Nanobody substitutions against a Novosphingobium HPt domain-containing protein

Target, the HPt domain-containing protein: MSEQLSRLAAIRTRFLERLEAQRLVLERSSRLEGANSEVHDIVHKIAGMAGSLGFPDLSAAASAVDMLLVNDNTVNLPGTPQFNRLMKQIETDLATR

Starting nanobody (numbered sequentially, not by an antibody scheme): QVQLVESGGGLVQAGGSLRLSCAASGFTFRLIAMGWYRQAPGKEREFVAAIDSSGGDTYYADSVKGRFTISRDNAKNTVYLQMNSLKPEDTAVYYCAVLLLLTRLPGAEPYYWGQGTQVTVSS

Co-folded model of the target and the binder:
């Protein structure tokens, strides 16, 4: 097994561990008044990293929420289709292993 | 919906043993670090033990090192605390916790808690 394949597997594993932790934070913080800044930071990081790690649908879903928060940082995220799509996409990508 | 359900508590004589279990649901258990905390009456909740997502790294409070062992079964979504050589000062409600830290234990912070299970150690 090449050293490059071992490094890629480790990077992917760490991304998935981070993604599940991020999902738990997103789930809780999106329901808290005044917490959209924290949600925005997380969503921005997902959008930036997911595409290069082989998760283009996740990157697209995160980018949609990123843009929503740029336009209105007080939006009620659980009430938006963009946020619900992101949360579903995270579940989908975590289930594929 | 994250749920953590502790079990295995009870009354035990000093020097005895108990094994606590925590059944987890509502998240991808194999990707998340877990911990045990305890709270004696009138005291603050304190750290007992932590285990990383794979089970490869474990950390313990000094007061329990060598007596308690944290472990996990990722196929059963369950974390365990084996408690040996129990002392009256181990009497507390024990709580299972989801720990969110994307890097390294023991700096992880509890984010979700279970309901707790009572452990009472008689002298």
């Amino acid at each position: 097994m090449s050293e490059q394949l071992s490094r890629l597997a480790a990077i992917r594993t760490r991304f998935l561990e981070r993604l599940e932790a991020q999902r738990l934070v997103l789930e809780r913080s999106s329901r808290l008044e005044g917490a959209n800044s924290e949600v925005h930071d997380i969503v921005h990081k997902i959008a930036g990293m997911a595409g290069s790690l082989g998760f283009p649908d996740l990157s697209a879903a995160a980018s949609a929420v990123d843009m929503l928060l740029v336009n209105d940082n007080t939006v009620n995220l659980p009430g938006t289709p963009q946020f619900n799509r992101l949360m579903k996409q995270i579940e989908t990508d975590l289930a594929t292993r | 919906q994250v749920q953590l359900v502790e079990s295995g508590g009870g009354l035990v004589q000093a020097g005895g043993s108990l094994r606590l279990s925590c059944a987890a649901s509502g998240f991808t258990f194999r990707l998340i670090a877990m911990g045990w905390y305890r709270q004696a009456p009138g005291k603050e909740r304190e750290f007992v033990a932590a285990i990383d997502s794979s089970g490869g790294d474990t950390y313990y409070a000094d007061s329990v090192k060598g007596r308690f062992t944290i472990s996990r079964d990722n196929a059963k979504n369950t974390v365990y605390l084996q408690m040996n050589s129990l002392k009256p000062e181990d009497t507390a409600v024990y709580y299972c916790a989801v720990l969110l830290l994307l890097t390294r234990l023991p700096g992880a912070e509890p984010y979700y808690w279970g309901q707790g299970t009572q452990v009472t150690v008689s002298s």

All structures and binding outcomes here were computed predictions, not assay measurements.

1. With T103L in CDR3, the binder was predicted to underperform the starting design by a wide margin. T103 had made no consistent contact with the target, and the leucine variant could not be placed reliably. The contacts did not explain the loss.

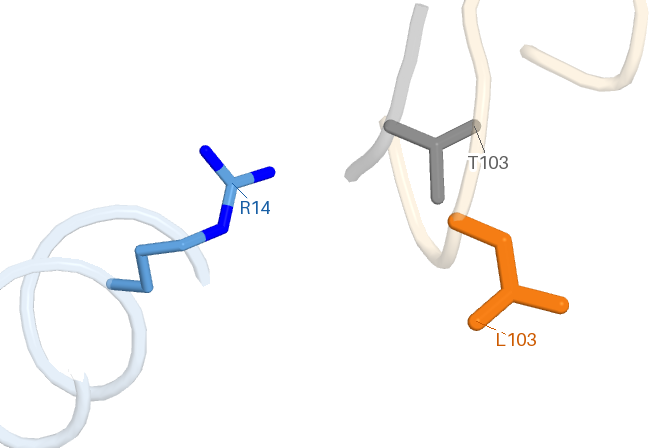
T103L near target R14, with the old side chain in gray, the new one in orange and target residues in blue. The close-ups each come from a single predicted structure, whose polar contacts are dashed; the text follows the consensus of the predictions, so the two can differ.

2. Relative to the starting design, L31N in CDR1 made the predicted interaction much weaker. L31 had rested against target L16, E17 and E20, while the variant's binding position was uncertain. On this background, the leucine's nonpolar surface may have helped seat the loop.

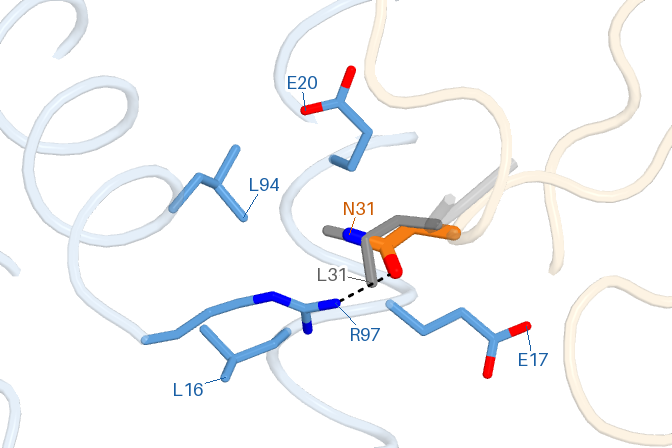
L31N with target L16, E17, E20, L94 and R97.

3. Swapping in L102G+Y111V, both in CDR3, gave a stronger predicted binder, which became the working design. L102 had touched target A21, whereas G102 only grazed R14 and R18. V111 kept the tyrosine's contact with target V25 and backbone hydrogen bond to R28, but no longer packed against R28. Elsewhere, binder V2 gained target L24, A33 gained E17, and L31 traded L16 for L94. Binder G26 lost its backbone hydrogen bond to R23, and T28 its packing against E20. Less bulk may have let the loops resettle, but neither substitution was tested alone.

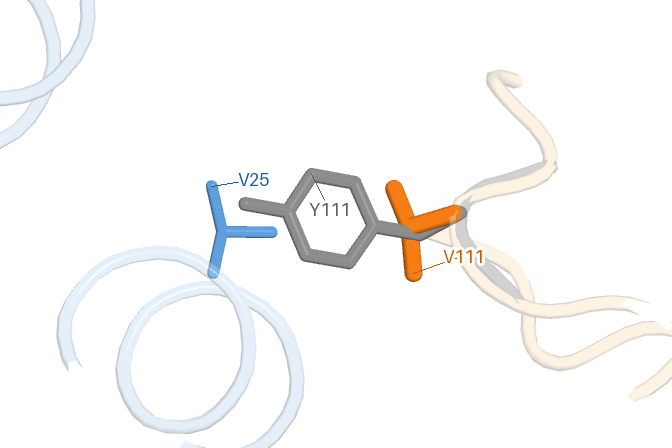
Y111V beside target V25, with the old binder overlaid on the new pose.

4. With T103W, the binder was predicted to fall far short of the working design. T103 had only brushed target R14 and R18, and the variant had no dependable pose. The rigid indole may have been too large for this spot.

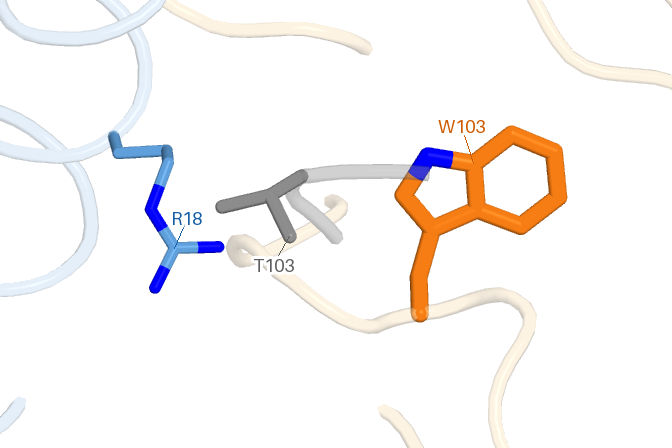
T103W beside target R18, with the variant overlaid on the earlier design's pose.

5. Relative to the working design, T28I in CDR1 greatly weakened the predicted interaction. The backbone of T28 had hydrogen-bonded to target E20, and the variant could not be placed with confidence. Isoleucine could in principle form the same bond, so the contacts offered no clear cause.

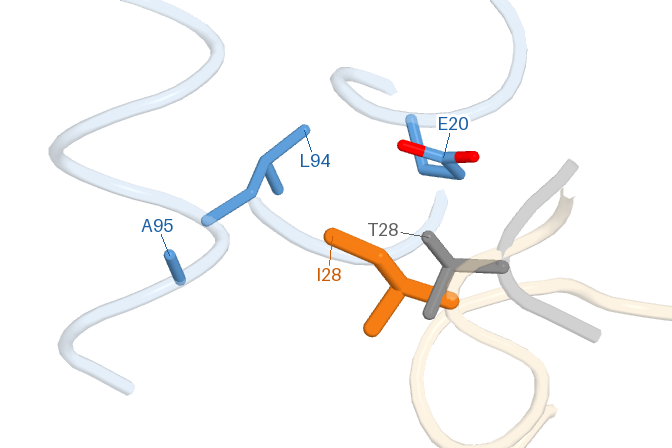
T28I with target E20, L94 and A95.

6. Swapping in G102Y left a much weaker predicted binder. G102 had lain at the edge of target R14 and R18. Y102 formed a backbone hydrogen bond to R18, but neighboring binder L101 lost its own to that residue. The exchange suggested that replacing the flexible glycine had disturbed the CDR3 backbone.

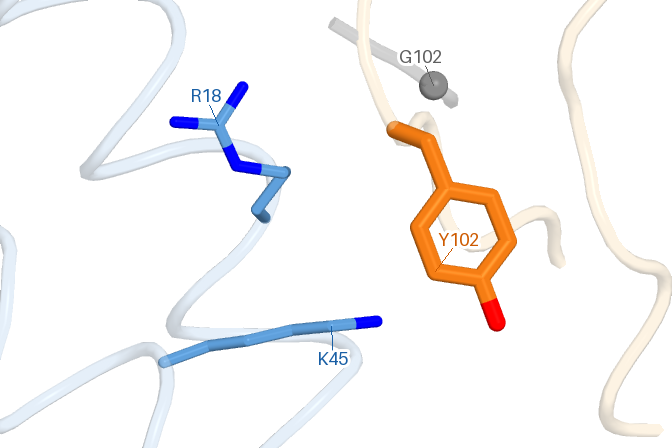
G102Y with target R18 and K45.

7. With L100A in CDR3, the binder was expected to underperform the working design badly. L100 had packed against target R18 and A21, while alanine scarcely reached A21 and V25. The pose shifted: binder T28, L31 and I32 gained target E20, E17 and L24, respectively, but V2 lost L24, L31 lost L94, and A33 lost E17. The leucine seemed to provide an anchor that a methyl group could not replace.

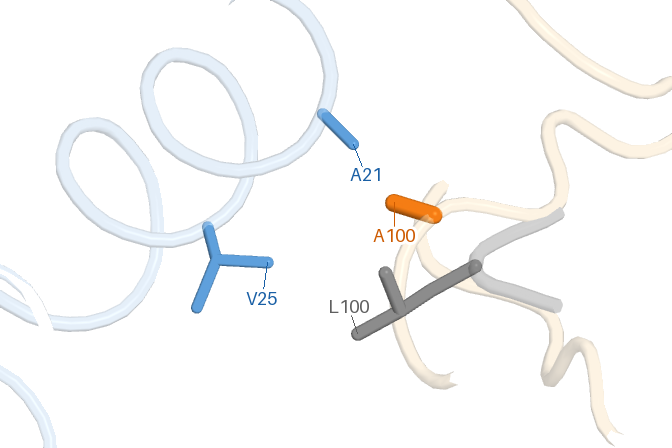
L100A with target A21 and V25, with the old binder overlaid on the new pose.

8. Relative to the working design, F27L+L105A made the modelled interaction far weaker. F27 in CDR1 had lain against target L24, and L105 in CDR3 had only skimmed R14. No reliable pose emerged. Losing the aromatic ring against a hydrophobic residue was a plausible cause, but the substitutions were not separated.

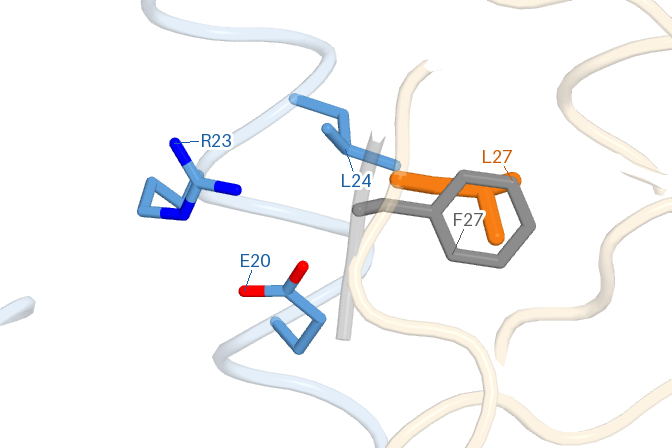
F27L with target E20, R23 and L24.

9. Swapping in L31S gave a much poorer predicted binder. L31 had packed against target E20, L94 and R97. Serine kept the E20 contact and hydrogen-bonded to R97, but lost L94. Its short side chain apparently offered too little polar bonding to make up for the lost packing.

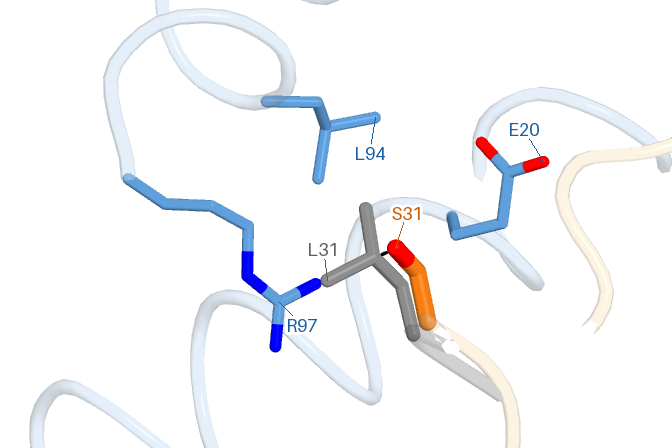
L31S with target E20, L94 and R97.

10. With L100Y, the binder was predicted to trail the working design by a long way. The leucine had sat against target R18 and A21, and the tyrosine variant found no convincing placement. Together with the alanine result, this suggested a site suited to a medium-sized aliphatic side chain.

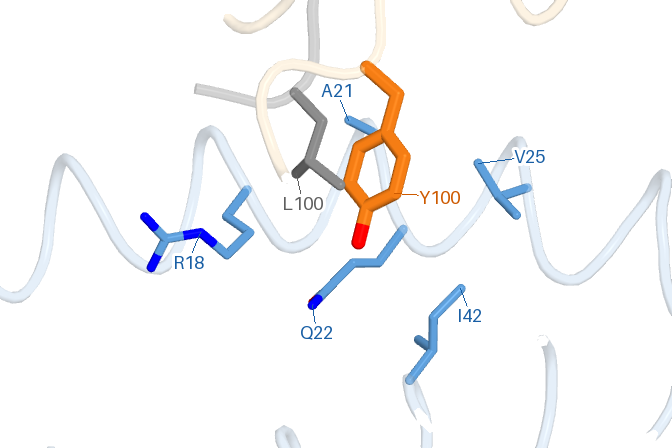
L100Y with target R18, A21, Q22, V25 and I42.

11. Relative to the working design, L31N strengthened the predicted interaction, and it was carried forward. Asparagine gave up the leucine's packing against target L94 and R97, stayed against E20, and hydrogen-bonded to E20 and R97. An amide can both donate and accept hydrogen bonds, which suits these opposite charges. Binder D57 gained a salt bridge with target R14, and Y112 a hydrogen bond to the L24 backbone, while T28 lost its backbone bond to E20. The same substitution had fared badly in variant 2, so L102G+Y111V had probably changed the surroundings of position 31.

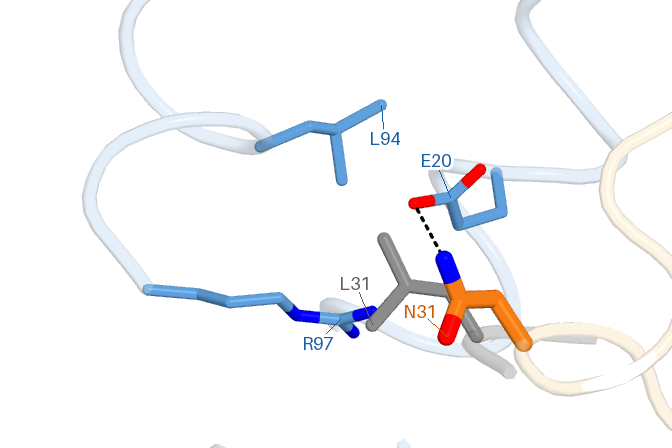
L31N with target E20, L94 and R97.

12. Swapping in I32H+V111T left a far weaker predicted binder than the new working design. I32 in CDR1 had packed against target E20 and A21. V111 had touched V25, with its backbone bonded to R28. The variant's pose was uncertain. Both substitutions put polar groups at largely nonpolar contacts, and either could have been responsible.

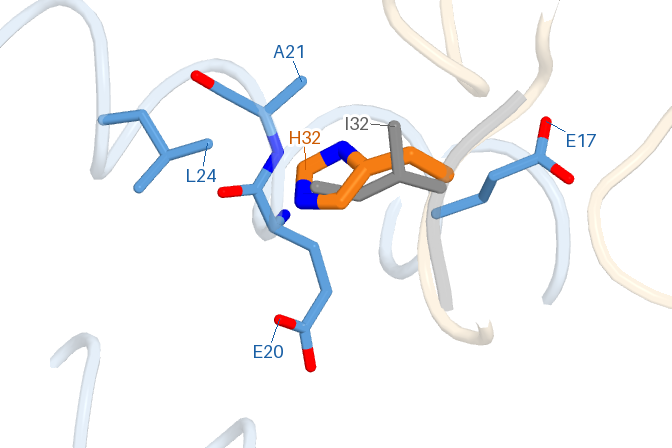
I32H with target E17, E20, A21 and L24, with the variant overlaid on the earlier design's pose.

13. With L100A+G102L, the binder was expected to perform far below the working design. L100 had contacted target R18, A21 and Q22, and the G102 backbone had hydrogen-bonded to R14. The variant could not be positioned reliably. L100A had already been costly on an earlier background, so the contribution of G102L was unclear.

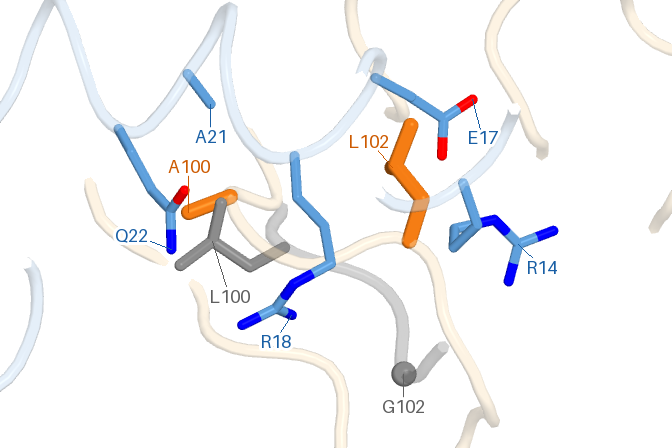
L100A+G102L with target R14, E17, R18, A21 and Q22, with the variant overlaid on the earlier design's pose.

14. Relative to the working design, L101A+G102L in CDR3 sharply weakened the computed interaction. L101 had packed against target R14 and bonded to R18 through its backbone, whereas A101 only grazed R18. L102 lost the glycine's backbone bond to R14 and made slight contact with R14 and E17. Binder D52 gained a salt bridge with R14, which apparently did not offset the loop's looser hold on the arginines.

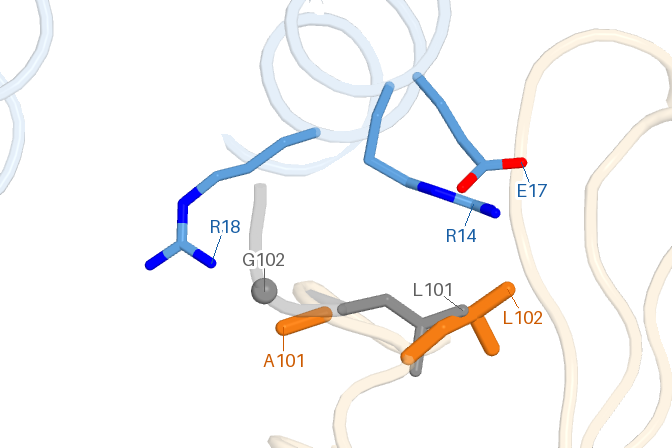
L101A+G102L with target R14, E17 and R18.

15. Swapping in L101A alone also gave a much weaker predicted binder. No trustworthy pose remained, so shortening this side chain was enough for a large loss. The leucine's packing against target R14 probably held its backbone in position to bond with R18.

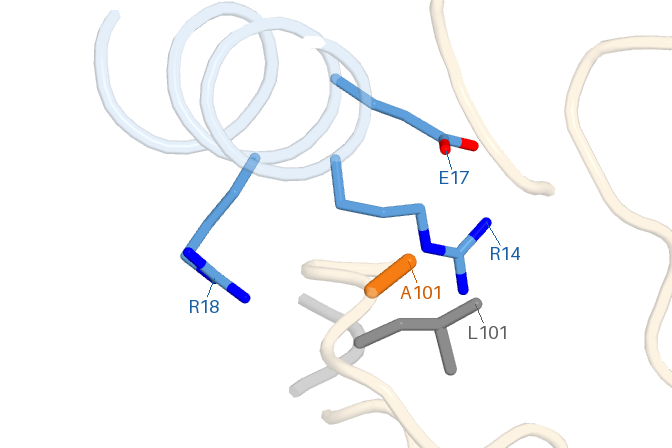
L101A with target R14, E17 and R18.

16. With D52E in CDR2, the binder was predicted to underperform the working design. D52 had sat close to the like-charged target E17. The longer glutamate formed a salt bridge with target R14, but binder D57 lost its own. The two acids seemed to compete for one arginine, with D57 the better partner.

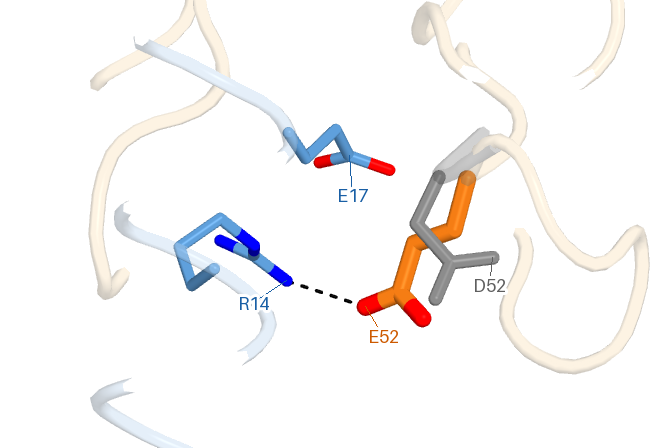
D52E with target R14 and E17.

17. Relative to the working design, T103L made the predicted interaction stronger, and it was kept. T103 had packed only against target R14, while leucine reached I11, R14, F15, R18 and M49. It appeared to fill a hydrophobic patch flanked by the aliphatic stems of the arginines. Given the large loss in variant 1, the intervening substitutions had probably brought this part of CDR3 within reach of the patch.

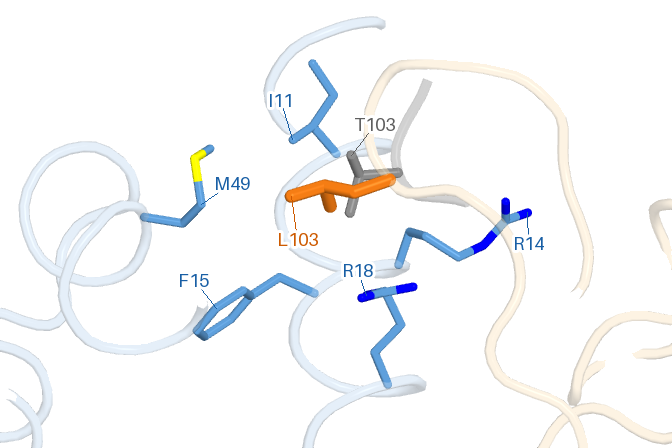
T103L with target I11, R14, F15, R18 and M49.

The best design overall carried L31N+L102G+T103L+Y111V. It had a confidently modelled interface and was predicted to bind far better than the starting design.

Final nanobody: QVQLVESGGGLVQAGGSLRLSCAASGFTFRNIAMGWYRQAPGKEREFVAAIDSSGGDTYYADSVKGRFTISRDNAKNTVYLQMNSLKPEDTAVYYCAVLLLGLRLPGAEPVYWGQGTQVTVSS

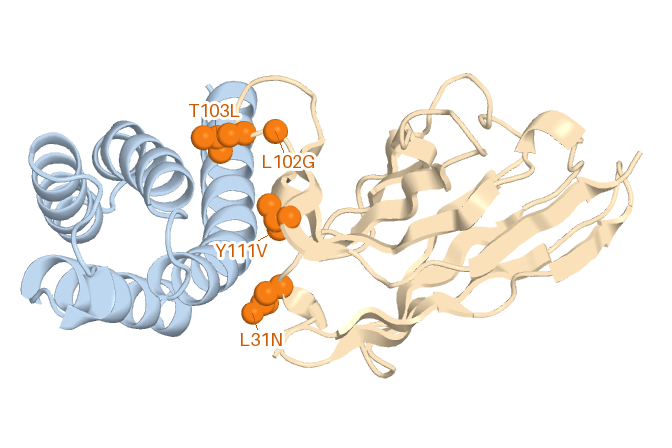
The final complex, with the target in pale blue, the binder in pale orange and the side chains that differ from the start as orange spheres.

The predictions favored a binder whose CDR3 gripped the target helix around R14 and R18. Leucines suited binder positions 100 (against R18 and Q22), 101 (against R14) and 103 (in the I11, F15 and M49 patch). Glycine suited 102, with the backbones of 101 and 102 bonding to the arginines and binder D57 pairing with R14.

Farther along the helix, the favored design placed binder A33 and S53 at target E17, I32 at E20 and A21, F27 and Y112 at L24, and V111 at V25 with a backbone bond to R28. Asparagine was preferred at 31, although in the final model it kept only its packing against E20.

The predictions disfavored alanine at 100 or 101, aromatics at 100, 102 or 103, isoleucine at 28, serine at 31 and glutamate at 52, as well as the pairs F27L+L105A and I32H+V111T. Context mattered: L31N and T103L were each favored only after other substitutions were in place.